Side-chain replacements in a nanobody designed against a Priestia transcriptional regulator

The target is a helix-turn-helix transcriptional regulator from Priestia, possibly one domain of the full protein: MKEFKLRGKVVRMARILKSIKGRELADRTGISYRYLSKIELEERSVSVRNEFKLIREFRELGISEAELLALTLIVNYQKSEVQ

The starting nanobody, numbered sequentially like the target, is: QVQLVESGGGLVQAGDSLRLSCAASGRTFSINVMAWFRQAPGKEREFVAAINWSGGSTYYADSVRGRFTISKDNAKNTVNLRMNSLKSEDTAIYYCAATELLLFFRPYYSEGYDYWGQGTQVTVSS

Folding the sequences together gives this model.
């Protein structure tokens, strides 16, 4: 069964594309602003629980799961292409 | 609100088959995925199977692939789990779960599911 993980880079890209401030997203999800910042820089991994919090909040903010998947595929393709 | 009620659990012998049903009621039109999880004594709850409501795509844990079949009945708002070739390690409380998410990102995790039933016991004796 194939699955996709929500990348921190994708979290940052999606947030910026919708002009949502990092502190606003942190407040909405209940994730501390400091921790969210580390997630976006990919200095900390996204836990399963926080991944679903982010997905649900992005949906409320007008960013669909399909859009998050599209960004994920782009980010993953760019990494593969550099190799 | 969505309510889920499981039925069909019981005591069976190894090698037997059993069918579980999960009836959904309430605001069911928003449900995109329904699933079965199970929890054995002393173990964490684990994913068993899931079905996408609109497309009917199915997902199975490796431990049940080929033995269990998840299916849906749109007319009755029910999801069924046909369990064949049961083993003692299948003994658990089976939970029906549902979500409004599409679950492109990790359909195996209980964190993705919004609604849960009370569970039905399945016991497989040797």
């Amino acid at each position: 069964m194939k699955e996709f993980k929500l990348r921190g880079k994708v979290v940052r890209m999606a947030r910026i594309l919708k002009s949502i401030k990092g502190r606003e997203l942190a407040d909405r999800t209940g994730i501390s602003y400091r921790y969210l910042s580390k997630i976006e820089l990919e200095e900390r991994s996204v836990s399963v629980r926080n991944e679903f919090k982010l997905i649900r909040e992005f949906r409320e903010l007008g960013i669909s799961e399909a859009e998050l998947l599209a960004l994920t595929l782009i980010v993953n393709y760019q990494k593969s292409e550099v190799q | 609100q969505v309510q889920l009620v499981e039925s069909g659990g019981g005591l069976v012998q190894a090698g037997d088959s059993l069918r579980l049903s999960c009836a959904a009621s309430g605001r069911t039109f928003s449900i995109n995925v329904m699933a079965w999880f199970r929890q054995a004594p002393g173990k964490e709850r684990e994913f068993v199977a899931a079905i996408n409501w609109s497309g009917g795509s199915t997902y199975y844990a490796d431990s049940v692939r080929g033995r269990f079949t998840i299916s849906k009945d749109n007319a009755k708002n029910t999801v069924n789990l046909r369990m064949n070739s049961l083993k003692s390690e299948d003994t658990a409380i089976y939970y029906c779960a549902a979500t409004e998410l599409l679950l492109f990102f990790r359909p195996y995790y209980s964190e993705g599911y919004d609604y849960w039933g009370q569970g039905t016991q399945v016991t497989v004796s040797s």

All structures and binding outcomes here are computed predictions, and none comes from an assay.

The first candidate carries F104P and Y109W in the binder's CDR3 and is predicted to bind less strongly than the starting design, which remains the incumbent. Originally, F104 lies against target E65, A66 and L69, and Y109 against target V48. The candidate has no reliable modelled pose. Proline removes an aromatic surface and constrains the backbone while tryptophan adds bulk, so either could disturb the loop.

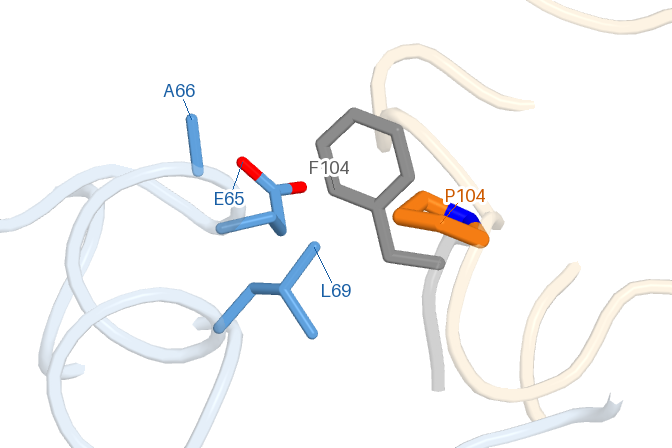
F104P beside target E65, A66 and L69, with the old side chain gray, the new one orange and target residues blue, as in all close-ups. These views use one predicted model apiece and draw its polar contacts as dashes; only those that persist from model to model count as bonds in the text.

Combining Y59H in CDR2 with G112E in CDR3 greatly reduces predicted target engagement. In the incumbent, Y59 rests on target M1 and G112 makes a backbone hydrogen bond to target R56. No dependable pose emerges. Glutamate might seem suited to a nearby arginine, but the loop may need glycine's small size or backbone freedom.

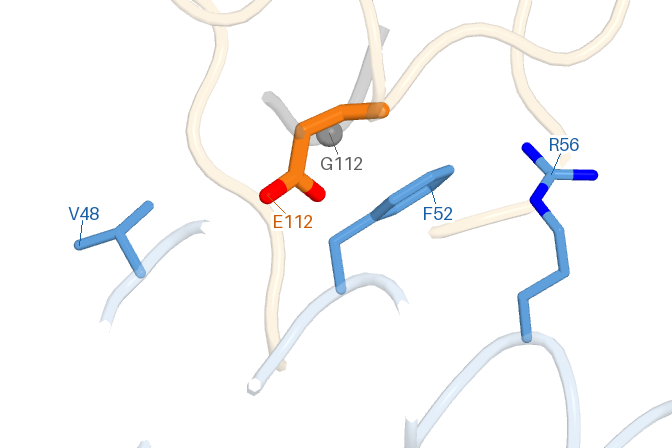
G112E with target V48, F52 and R56.

Following L102M and G112D, predicted binding is much weaker. The incumbent's L102 contacts target E65 through both packing and a backbone hydrogen bond. The model cannot place this candidate with confidence. Aspartate is shorter than glutamate but would still crowd a site built around glycine, although the methionine may also contribute.

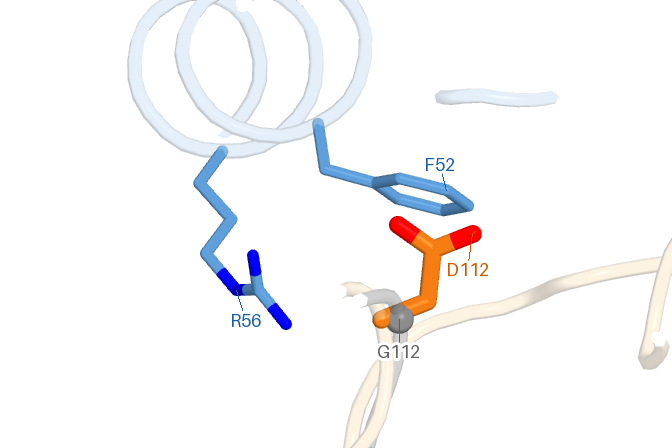
G112D near target F52 and R56, with the variant laid onto the earlier design's pose.

The candidate with S57T and Y59L in CDR2 and F104Y in CDR3 is predicted to bind far more strongly and becomes the incumbent. T57 grazes target M1, where serine had no steady contact, and L59 takes over the packing on M1. Y104 retains the contacts with target E65, A66 and L69, while binder R106 gains a backbone-to-backbone hydrogen bond with target F4. Tyrosine may suit this partly polar helical surface, but its contribution cannot be separated from the CDR2 replacements.

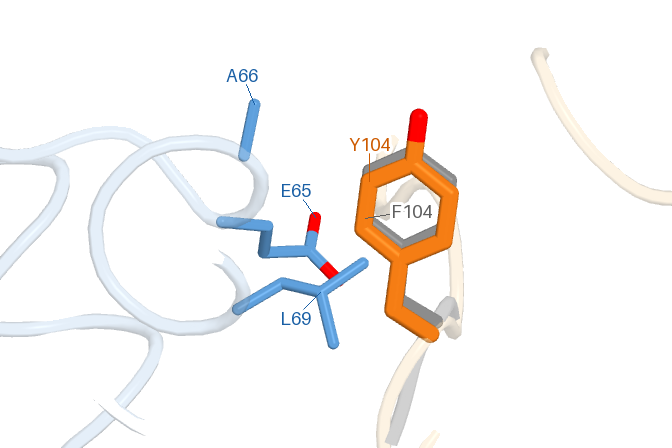
F104Y with target E65, A66 and L69.

The joint effect of L102I, Y104F and Y109D is a large loss of predicted binding. I102 and F104 keep their predecessors' contacts, and F104 adds a backbone hydrogen bond to target E65. D109 still touches target V48 but brings a negative charge close to target E3, and binder R106 loses its backbone bond with target F4. Charge repulsion and the lost backbone pairing are plausible causes.

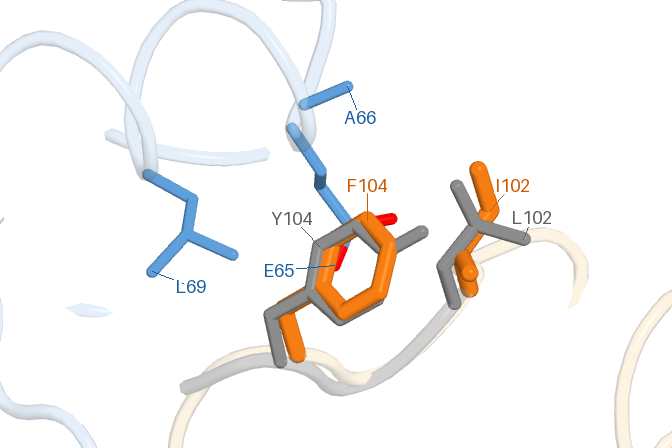
Y104F and L102I with target E65, A66 and L69.

With T99S and L102F in CDR3, the binder is predicted to bind more strongly, and both replacements are carried forward. Neither residue at position 99 steadily touches the target, and F102 interacts with target E65 as leucine did. Elsewhere, binder E100 gains a backbone hydrogen bond to target R59, and binder E111 reaches target R49. The benefit may therefore come from a small adjustment of the loop.

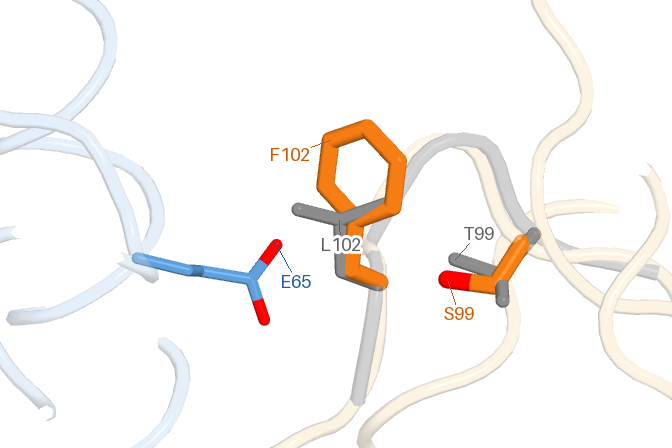
L102F and T99S with target E65.

The L101F and Y113T candidate is expected to bind far less strongly than the incumbent. Binder L101 sits among target F52, I55, R56, R59 and E65, whereas Y113 only brushes R56. The candidate yields no trustworthy pose. A rigid ring may fit poorly in the space leucine fills, or Y113 may support the loop's own structure.

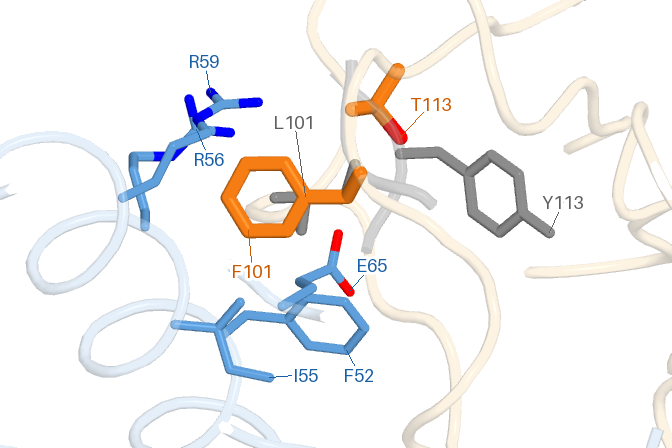
L101F and Y113T with target F52, I55, R56, R59 and E65.

Together, L103D, Y109H and G112D sharply reduce predicted engagement. The incumbent's L103 packs against target F52 and makes a backbone hydrogen bond to target E65. No reliable pose is found. Aspartate at 103 would put a charge between an aromatic ring and another acid, a likely penalty, but the residues serving target V48 and R56 change as well.

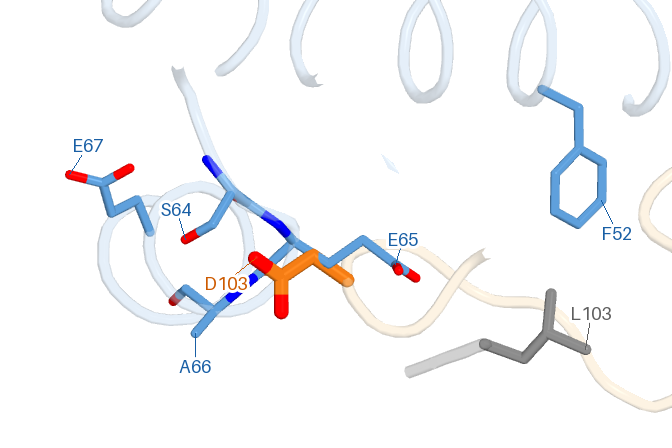
L103D near target F52, S64, E65, A66 and E67, with the variant laid onto the earlier design's pose.

Following L59Y and S99T, which restore two starting residues, modelled binding is much weaker. Y59 still rests on target M1, and position 99 still has no steady contact. However, binder E100 loses its backbone bond to target R59, L101 leaves target I55, and Y108 leaves target E3. At least one of L59 and S99 thus appears to help seat the binder indirectly.

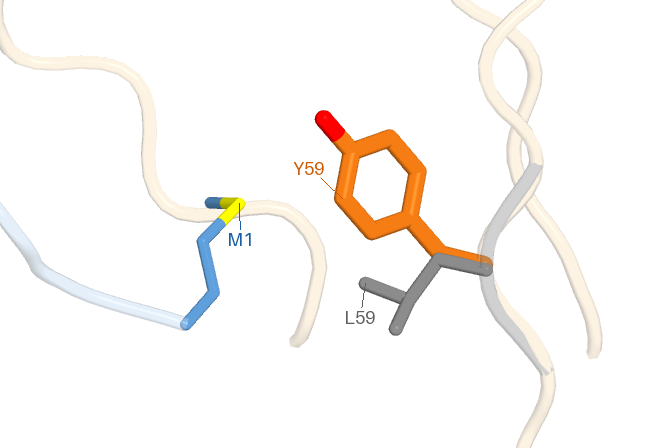
L59Y at target M1, with the old binder laid onto the new pose.

The candidate bearing F105Y, Y109R and E111W is predicted to bind far less strongly. Binder F105 occupies a largely hydrophobic pocket formed by target F4, K5, L6, I55, L68, L69 and T72. Y105 stays there and forms hydrogen bonds to T72 and the backbone of L68 and L69. R109 and W111 preserve the earlier contacts, but binder R106 loses its backbone bond with F4. The new bonds may not repay the cost of burying a hydroxyl, though the other replacements could be responsible.

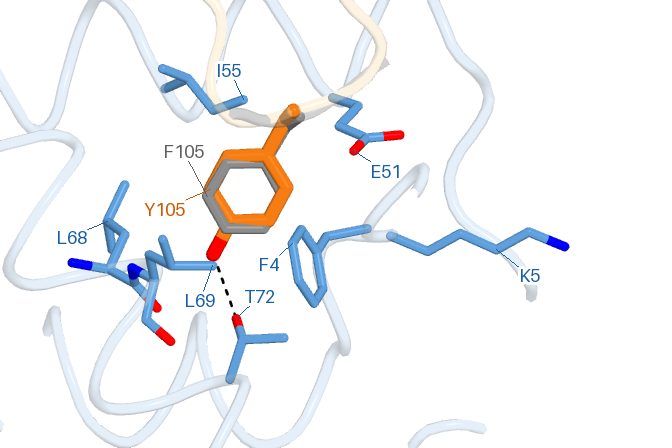
F105Y with target F4, K5, E51, I55, L68, L69 and T72.

Pairing L101A with F102W lowers predicted engagement by a wide margin. The model gives no dependable pose to inspect. Alanine would leave much of leucine's space beside target F52 and I55 empty, and tryptophan may be too large next to target E65.

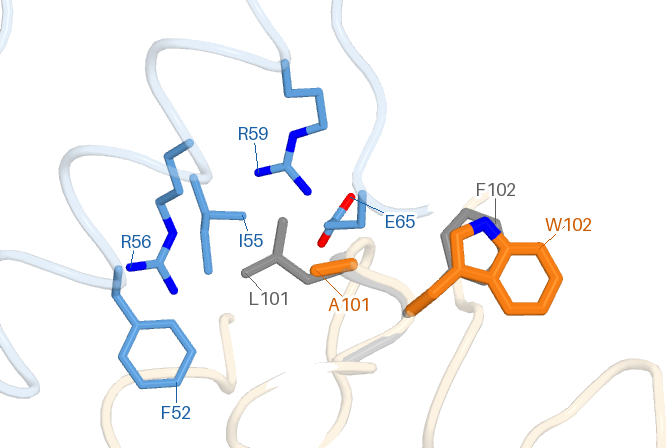
L101A and F102W with target F52, I55, R56, R59 and E65.

After F102M and Y104F, predicted binding is much weaker. M102 keeps the backbone bond to target E65 but not the packing. The pose shifts, and F104 enters the pocket lined by target F4, L6, I55 and L68, which F105 fills in the incumbent. Binder L103 gains contacts, while L59 leaves target M1 and L101 leaves I55. Tyrosine's hydroxyl may help keep residue 104 out of this pocket, although F104 also stays outside it in earlier designs.

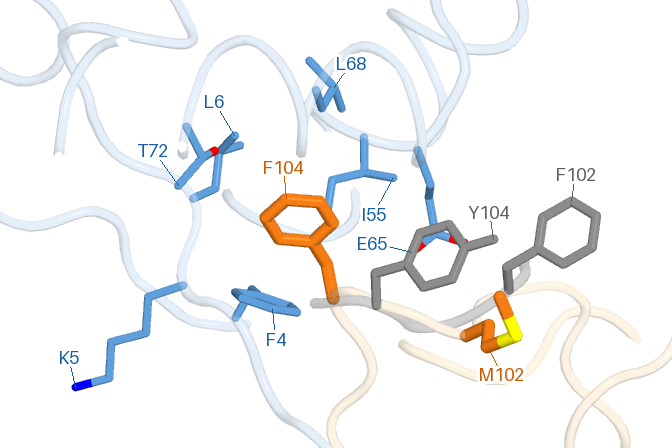
Y104F and F102M with target F4, K5, L6, I55, E65, L68 and T72.

The E100D and Y108K candidate is predicted to bind more strongly and becomes the incumbent. D100 keeps the salt bridge with target R59, though not the backbone bond. K108 packs against target E3 as tyrosine did and adds a salt bridge, while binder R106 gives up its own bridge to E3. Binder V33 in CDR1 and N52 in CDR2 now touch target M1, and T58 pairs with its backbone. Lysine complements the acidic E3, and the closer hold on the target's N-terminus may explain the gain.

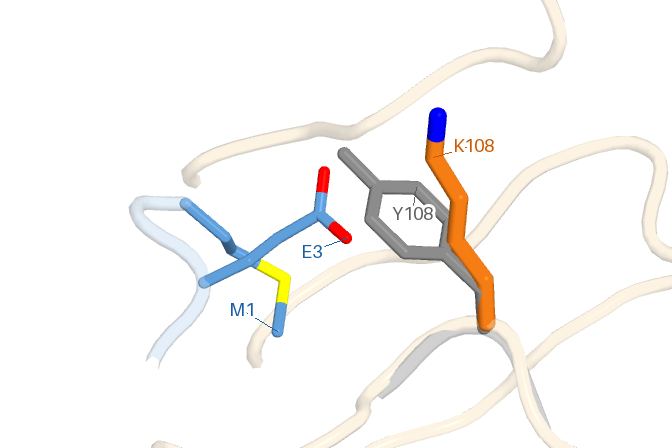
Y108K with target M1 and E3.

Introducing F102L, Y104L and K108Y reduces predicted engagement. L102 no longer packs on target E65, and L104 loses target L69 and the backbone bond that Y104 makes with target F4. Y108 touches target M1 and E3 and bonds to the K2 backbone, leaving the E3 salt bridge to binder R106. Binder V33, N52 and T58 all release M1, suggesting a looser hold on the N-terminus.

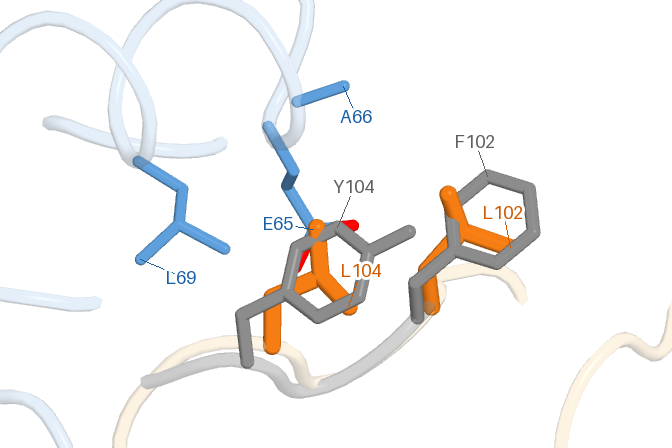
Y104L and F102L with target E65, A66 and L69.

Following T58M, F102R and G112W, the binder is expected to bind much more weakly. M58 loses the backbone pairing with target M1, and binder V33 and N52 lose M1 too. R102 keeps phenylalanine's contacts with target E65 without forming a salt bridge. W112 touches target I55 instead of bonding to R56, consistent with a large side chain displacing this part of the loop.

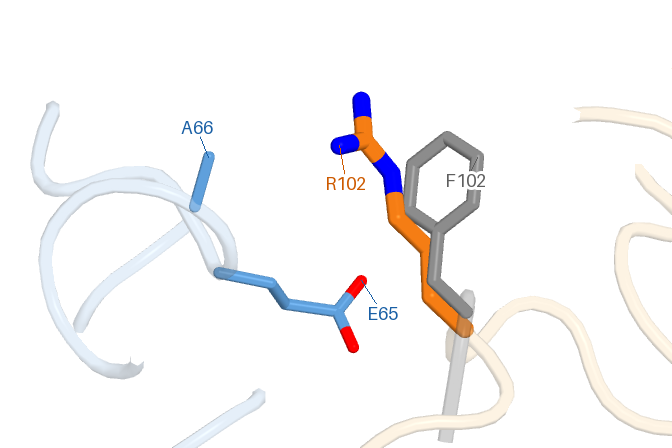
F102R with target E65 and A66.

The candidate with T58S, D100W and F102P is predicted to bind far less strongly. S58 has no steady target contact, and binder V33, N52 and L59 lose target M1. W100 lies against target I55, R59 and E65 but cannot make aspartate's salt bridge. P102 lacks an amide hydrogen and loses the backbone bond to E65. The added packing apparently does not compensate for these losses.

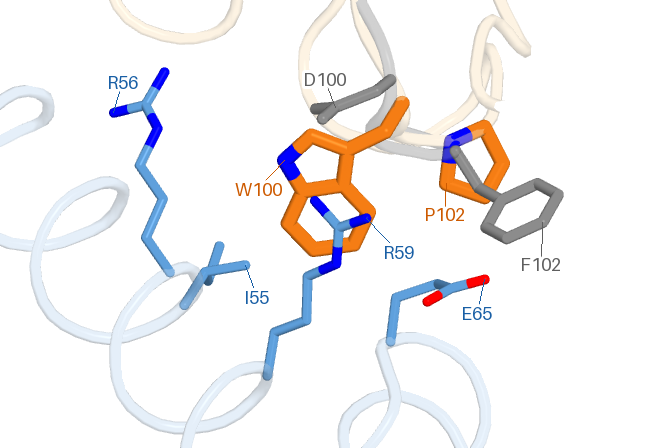
D100W and F102P with target I55, R56, R59 and E65.

The combined effect of L101W and Y109G on predicted binding is a large reduction. W101 keeps leucine's partners and adds target R59, but binder D100 loses its salt bridge to that arginine, possibly through crowding. G109 gives up the contact with target V48. Binder L59 also leaves target M1, and R106 loses its backbone bond with target F4.

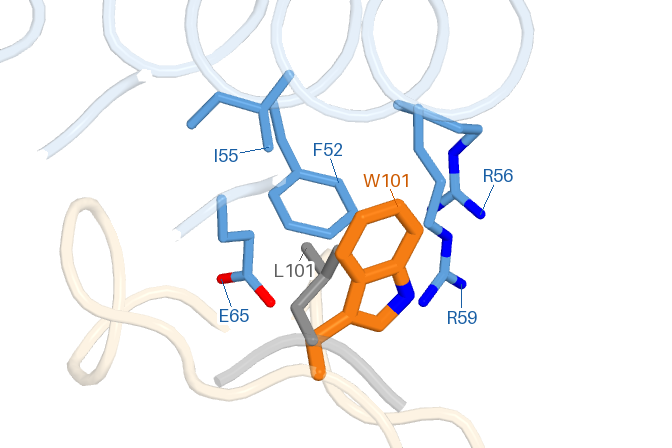
L101W with target F52, I55, R56, R59 and E65.

With D100L and D114Y, predicted binding is much weaker. The incumbent's D100 and D114 form salt bridges with target R59 and R56, respectively, and neither replacement carries a charge. No reliable pose results, which suggests that this basic face of the target helix needs acidic partners.

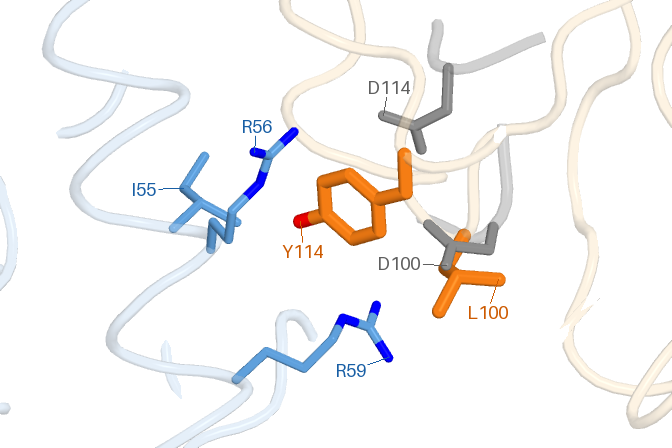
D114Y and D100L with target I55, R56 and R59.

The best design overall is the incumbent established by E100D and Y108K, which also carries S57T, Y59L, T99S, L102F and F104Y. Its interface is modelled with confidence, and it is predicted to bind far more strongly than the starting design. Its sequence is: QVQLVESGGGLVQAGDSLRLSCAASGRTFSINVMAWFRQAPGKEREFVAAINWSGGTTLYADSVRGRFTISKDNAKNTVNLRMNSLKSEDTAIYYCAASDLFLYFRPKYSEGYDYWGQGTQVTVSS

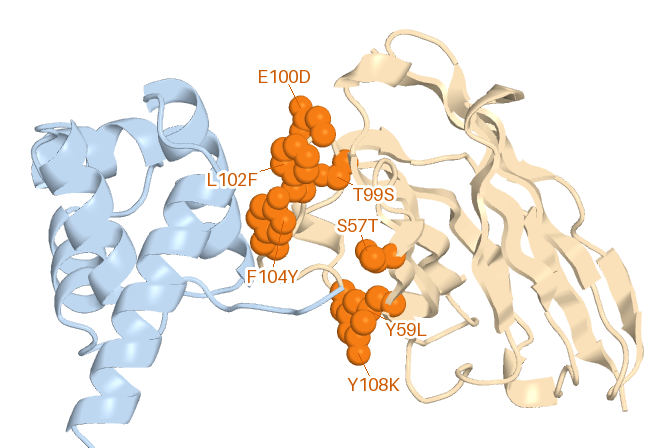
The whole final complex, with the target pale blue, the binder pale orange and side chains that differ from the start shown as orange spheres.

The predictions favor a CDR3 with a hydrophobic center and charged flanks, although every candidate combines replacements, so individual preferences remain inferences. Binder F105 fills the pocket between the target's N-terminal loop and helices, and the medium-sized aliphatic L101 and L103 cover target F52. Aromatic F102 and Y104 lie at target E65, with Y104 extending to L69, and Y109 covers target V48.

Around this center, the model favors acids at binder positions 100 and 114, facing target R59 and R56, and bases at 106 and 108, facing target E51 and E3. Backbone hydrogen bonds join binder 102 and 103 to target E65, 104 and 106 to F4, and 111 and 112 to R56. Binder V33, N52, T58 and L59 hold target M1, and the small S99 is worth retaining alongside L59.

The predictions argue against replacing binder G112, enlarging or shrinking L101, placing proline at 102 or 104, or putting an acid at 103 or 109. They also disfavor removing the acids at 100 and 114, and give no support to a hydroxyl at 105. New contacts are not favored when they come at the expense of the salt bridges or the hold on the target's N-terminus.